# Substitutions in a minibinder against thioredoxin

The target is thioredoxin.

Target sequence: MAIVKATDQSFSAETSEGVVLADFWAPWCGPCKMIAPVLEELDQEMGDKLKIVKIDVDENQETAGKYGVMSIPTLLVLKDGEVVETSVGFKPKEALQELVNKHL

Starting binder: GKERLYEFFRRNKLKYFPRLKDAKDIDFEYERLSDGRKYLDVTFIDKDGNFVSEAVDLTRYFPDLLRELQ

Folding the sequences together gives this model.
Amino acid sequence: MAIVKATDQSFSAETSEGVVLADFWAPWCGPCKMIAPVLEELDQEMGDKLKIVKIDVDENQETAGKYGVMSIPTLLVLKDGEVVETSVGFKPKEALQELVNKHL
Amino acid sequence: GKERLYEFFRRNKLKYFPRLKDAKDIDFEYERLSDGRKYLDVTFIDKDGNFVSEAVDLTRYFPDLLRELQ
């Protein structure tokens, strides 16, 4: 149950099946650091119901461009490879959990 | 400078950030990194009452606007 690091080369495969929460982030981004412990909590609480993937937009600009990610953090909920929710900016854990739960 | 960038985004916020339509307490803060990149910090209260904080890479997405900081 580890959070997966994705790249431009692996993102499609890592997000193609099930319910995936994808975190678009960068090392310089303060709010992105605030969301990291929230993601660890969700990973532990949701178990195998939710896969969490993180992708650094500085190193992986092709994927950020494909999904139109301009602001970070941006979290996408994907179901079987399709984006079903977009959450832009840091938000509290309860808001993210509610967003994910809609698609389980 | 910072004031011109701040006023630009205040004036044009819905053009570039349509999700701010129903937002309250919107604030923009300009940031510089040591590598020369420039970022806009955006904070607001969304329609559900949540405090939201996000960052936008100005160097990547607004290069023409940054020339006005000269």

All structures and outcomes here are computational predictions, and none has been tested experimentally.

## Trial 1: N50E and V52I

N50E with V52I has a negative predicted effect relative to the starting design, which remains the template, meaning the best design so far. In the binder's third strand, N50 rests against target P92, and V52 against target G89 and K91. The variant cannot be placed reliably on the target, so neither the added charge nor the extra bulk can be singled out.

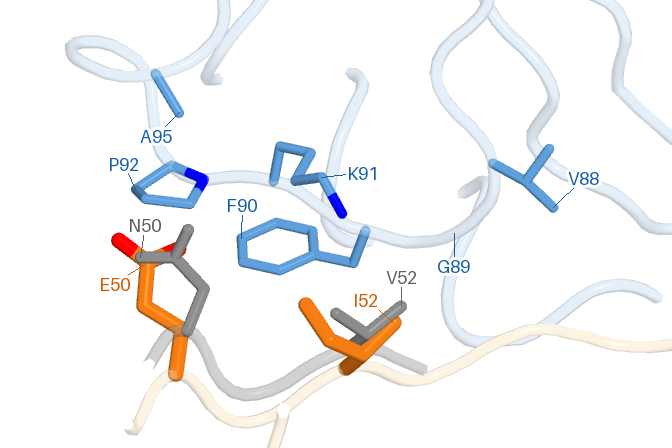
V52I and N50E near target G89, K91 and P92, with old side chains gray, new ones orange and target residues blue. These views use one predicted model apiece and draw its polar contacts as dashes; the description keeps to bonds found in a majority of the models.

## Trial 2: D46I and D57N

For D46I with D57N, the predicted effect is strongly negative. Binder D46, in the second strand, only grazes target K91, while D57, in the third, contacts target W28 close to the like-charged target D58. Removing that charge looks chemically reasonable, but the variant's placement is too uncertain to explain the loss.

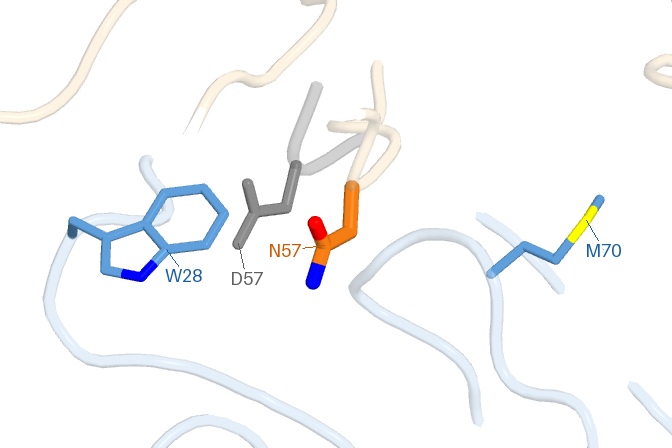
D57N beside target W28 and M70.

## Trial 3: L33F, N50E, E54D and D57E

Together, L33F, N50E, E54D and D57E have a large negative predicted effect. In the template, L33 of the first strand and D57 both touch target W28, N50 meets target P92, and E54 hydrogen-bonds to target S71. A shorter aspartate might not reach that serine, although there is no dependable model of the complex to confirm it.

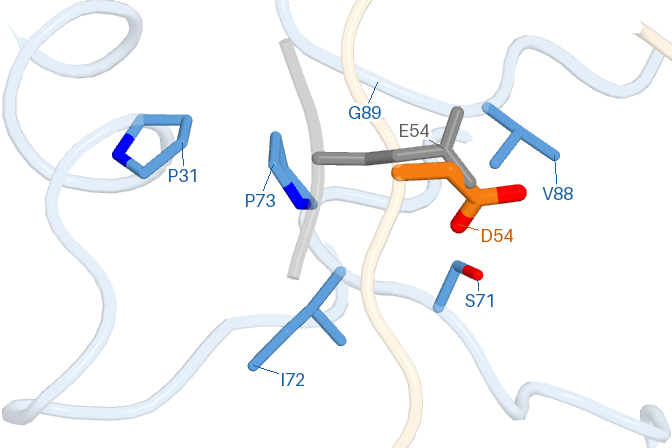
E54D near target S71 and I72, with the variant superimposed on the template's pose.

## Trial 4: A55D

The predicted effect of A55D is positive, and this variant becomes the template. Binder A55, in the third strand, contacts target W28 and forms a backbone hydrogen bond with target I72. Aspartate keeps these interactions and also reaches target C29 and P31. It probably fills the site better, and its carboxylate may suit the start of the target helix at G30 and P31, since helix amino ends generally favor negative charge.

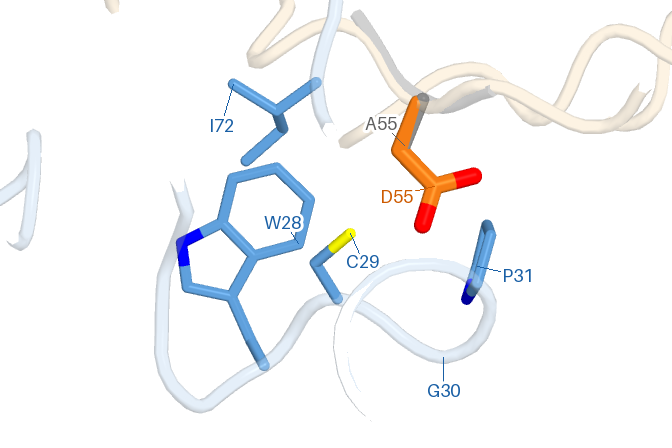
A55D among target W28, C29, G30, P31 and I72.

## Trial 5: Y39I and V52L

Pairing Y39I with V52L gives a negative predicted effect. Binder position 39, in the second strand, still touches target W28, while L52 retains target K91 and trades G89 for F90. Both positions stay engaged, so the contacts offer no clear explanation.

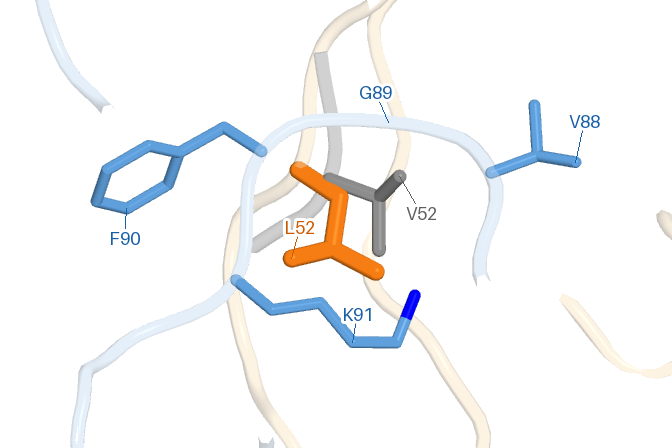
V52L alongside target G89, F90 and K91.

## Trial 6: E54F

On its own, E54F has a negative predicted effect. The new ring in the third strand lies against target S71 and V88 but cannot make the glutamate's hydrogen bond to S71. In this template, the added nonpolar contact apparently does not repay that loss.

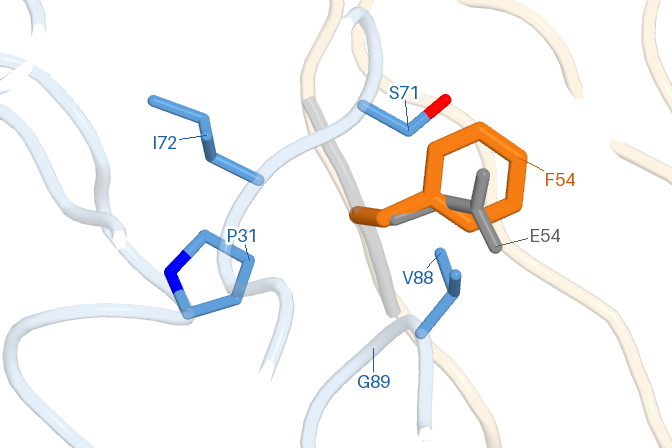
E54F next to target S71 and V88.

## Trial 7: R19Y, D55S, R60Q and Y61F

R19Y, D55S, R60Q and Y61F are strongly negative in their combined predicted effect. The template's loop residues R19 and R60 touch target V88 and Q61, respectively, and its Y61 contacts target M70 and hydrogen-bonds to the backbone of target V69. Phenylalanine lacks the hydroxyl for that bond, and serine removes the charge of binder D55. Either could matter, but the model finds no trustworthy binding arrangement.

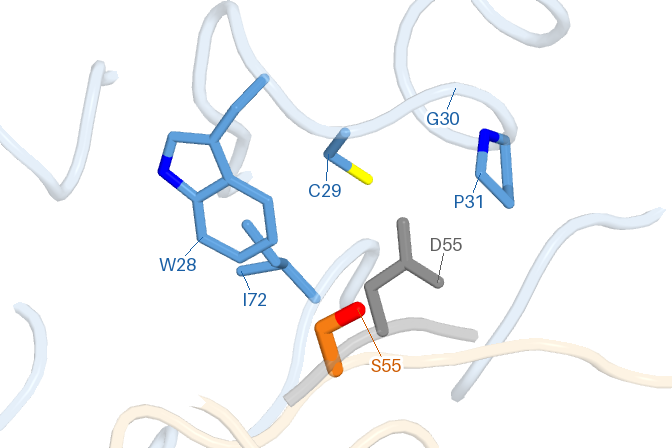
D55S near target W28, C29 and P31.

## Trial 8: E54F and Y61H

When E54F is joined by Y61H, the predicted effect is strongly negative. These substitutions replace the side chains that hydrogen-bond to target S71 and V69. Giving up both polar anchors may explain a larger loss than with E54F alone, though the variant's position on the target is unresolved.

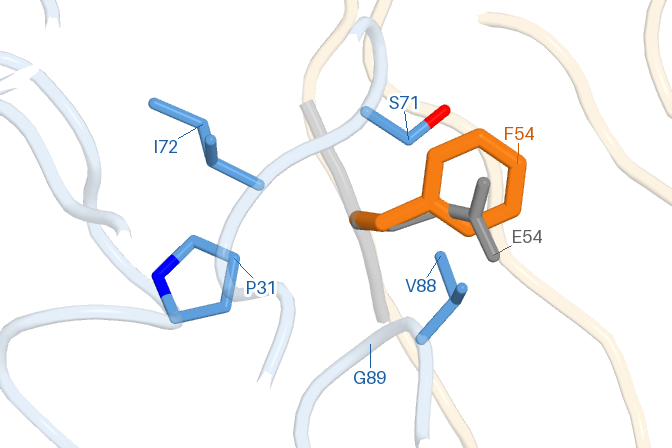
E54F near target S71 and V88, with the variant overlaid on the template's pose.

## Trial 9: N50D

N50D is essentially neutral in its predicted effect and is not carried forward. Binder N50 only brushes target P92 in this template, and aspartate makes no persistent contact. The position appears to lie at the margin of the interface.

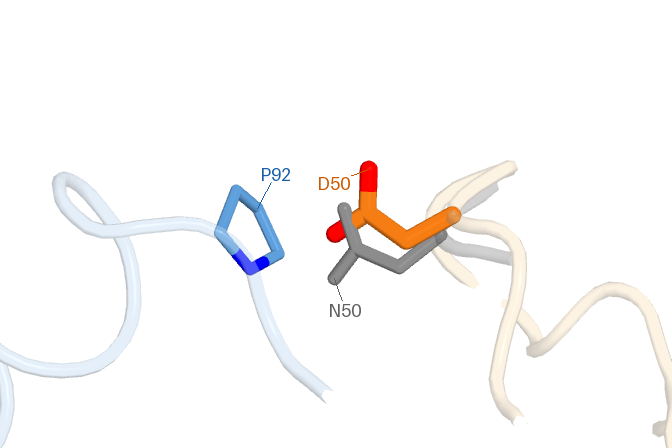
N50D and target P92.

## Trial 10: L33K, E54K, D55N and F62D

Combining L33K, E54K, D55N and F62D produces a large negative predicted effect. The binder sits differently, with K33 leaving target W28 for a salt bridge to target D58. Binder K54 loses the hydrogen bond to target S71, N55 keeps only its contact with target W28, and D62 gives up the phenylalanine's contact with target M70. The new salt bridge seems a poor exchange for the original arrangement.

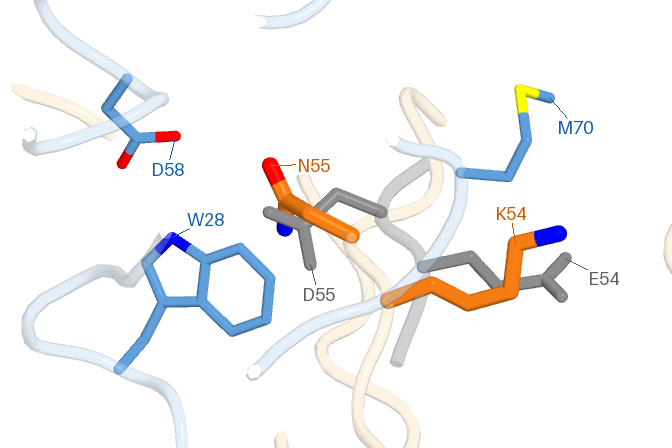
D55N and E54K near target W28, D58 and M70, with the old binder superimposed on the new pose.

## Trial 11: L33Q, R37L, D55L and V56L

With L33Q, R37L, D55L and V56L, the predicted effect is sharply negative. The binder again shifts, and L55 touches target W28 without the backbone bond to target I72. Binder position 33 loses target W28, position 37 its salt bridge to target D58, and position 56 its hold on target M70 and S71. The rearrangement cannot be traced to one substitution.

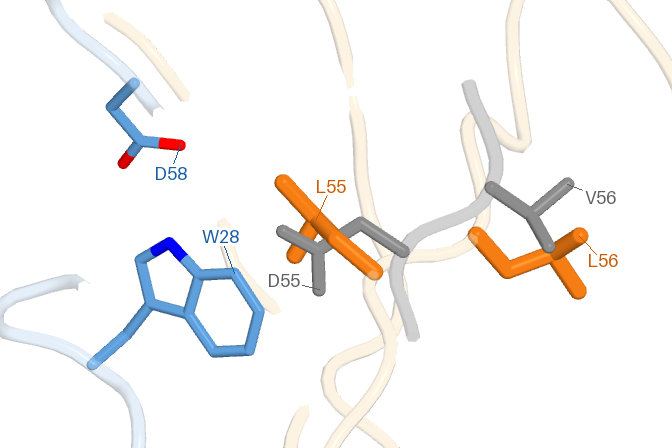
D55L and V56L with target W28 and D58, the old binder overlaid on the new pose.

## Trial 12: Y39A, F44Y, E54F and Y61H

Y39A, F44Y, E54F and Y61H together have a positive predicted effect, and all four enter the template. Binder A39 still touches target W28, F54 lies against target S71 and V88, and H61 keeps target M70. The hydrogen bonds to target S71 and V69 disappear, while binder R60 gains one to target Q61. Position 44, in the binder's second strand, has no lasting target contact before or after.

Trial 8 makes the same E54F and Y61H substitutions in the same template, so the reversal depends on Y39A, F44Y or both. A smaller residue beside target W28 might let the binder settle differently, or Y44 might act through the binder's own fold.

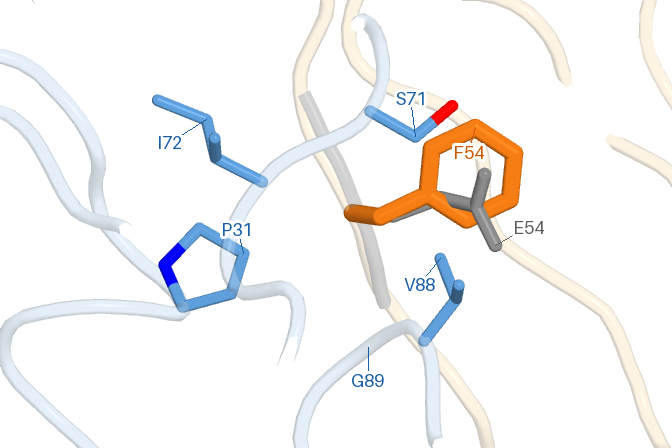
E54F with target S71, I72 and V88.

## Trial 13: R60S and H61Q

The substitutions R60S and H61Q carry a strongly negative predicted effect. Serine is probably too short to reproduce the arginine's hydrogen bond to target Q61, and glutamine removes the ring that rests on target M70. Without a reliable placement for the variant, both explanations are tentative.

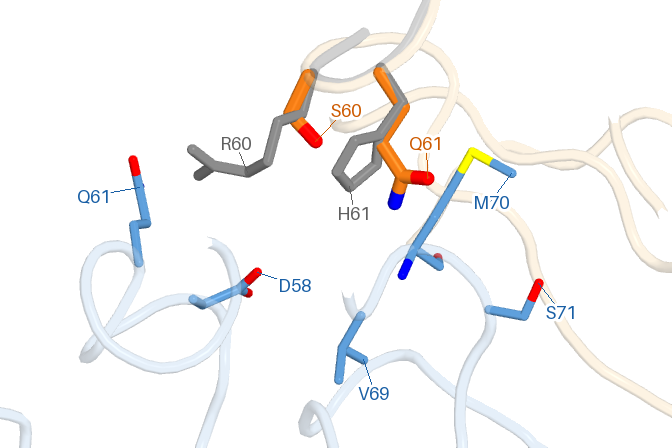
H61Q and R60S near target Q61 and M70, with the variant superimposed on the template's pose.

## Trial 14: H61V

H61V alone has a large negative predicted effect. Valine still touches target M70, but binder V56 loses its own contact with that methionine, and binder R60 loses its hydrogen bond to target Q61. A short, branched side chain in this loop seems to disturb how its neighbors meet the target.

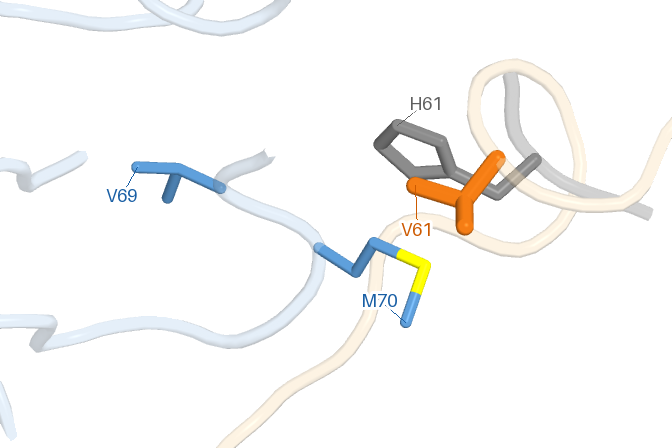
H61V beside target V69 and M70.

## Trial 15: R19I, R37N, S53L and R60L

For R19I, R37N, S53L and R60L, the joint predicted effect is strongly negative. Binder I19 keeps target V88, and L53 keeps target P31 and the backbone bond to target F90. However, N37 loses the salt bridge to target D58, and L60 touches target Q61 without hydrogen bonding. These polar losses are plausible causes, though neither is tested alone.

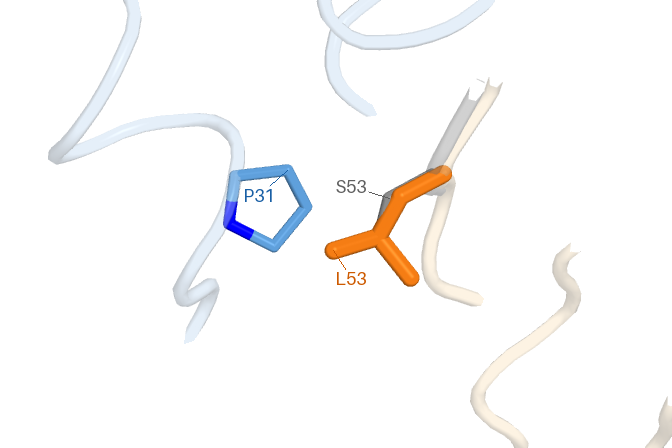
S53L against target P31.

## Trial 16: S53P and D57L

S53P with D57L yields a positive predicted effect, and both join the template. Proline preserves the contact with target P31 and the backbone bond to target F90, while adding nonpolar packing against target M34 and F90. Leucine stays on target W28 and removes a negative charge near target D58. Either substitution could drive the gain, and removing that charge is no guarantee, since D57N belongs to a losing pair in trial 2.

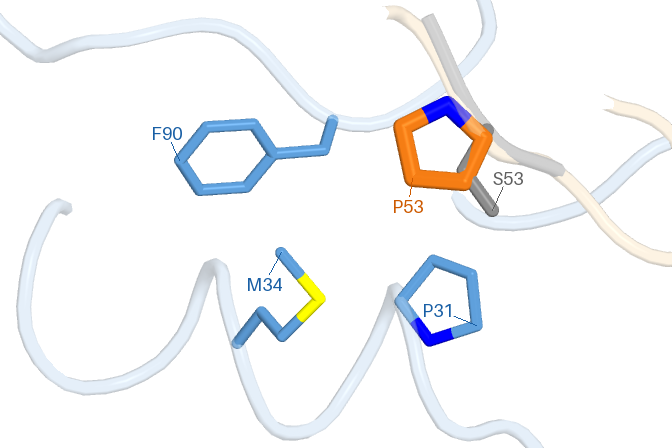
S53P among target P31, M34 and F90.

## Trial 17: R37L, D55V, L57M and H61V

R37L, D55V, L57M and H61V have a strongly negative predicted effect, leaving the template unchanged. Binder M57 adds contacts with target V69, M70 and I72, including a backbone bond to M70. Meanwhile, L37 loses the salt bridge to target D58, V55 loses target C29, and binder F17 and V56 come away from target M70, with V56 also leaving target S71. H61V, already damaging alone, may account for part of the loss.

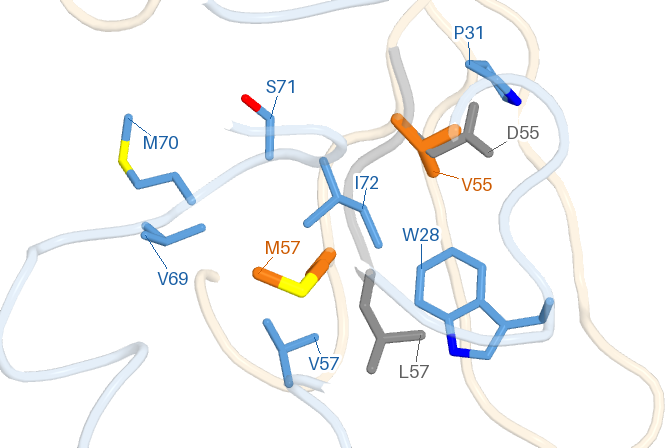
D55V and L57M near target W28, P31, M70 and I72.

## The resulting design

The best design is the variant from trial 16, carrying Y39A, F44Y, S53P, E54F, A55D, D57L and Y61H. Their combined predicted effect relative to the start is strongly positive, and the interface is modelled with confidence.

Final binder: GKERLYEFFRRNKLKYFPRLKDAKDIDFEYERLSDGRKALDVTYIDKDGNFVPFDVLLTRHFPDLLRELQ

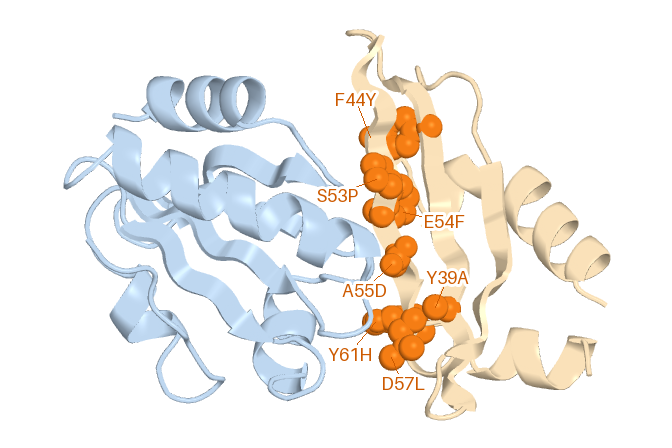
The whole final complex, with the target pale blue, the binder pale orange and side chains that differ from the start as orange spheres.

## What thioredoxin favors in a binder

The predictions favor a binder strand held by backbone hydrogen bonds from position 53 to target F90 and from position 55 to target I72. Aspartate at 55 has the clearest support, as it improves the design by itself. Proline at 53, facing target P31, M34 and F90, and leucine at 57, on target W28, are supported as a pair.

Around that strand, the preferred design covers target W28 with nonpolar L33 and A39, and target M70 with F17, V56, H61 and F62. It keeps arginines at binder positions 37 and 60 for target D58 and Q61. Every variant replacing either arginine fares much worse, although always alongside other substitutions. Phenylalanine at binder 54 and histidine at 61 are favored only in the set that includes Y39A and F44Y. Without that pair, the hydrogen-bonding glutamate and tyrosine do better.

The predictions argue against valine at binder position 61 and, less directly, against replacing binder D55. They also discourage gaining a local contact at the expense of the backbone pairing, the salt bridge to target D58 or the packing around target M70.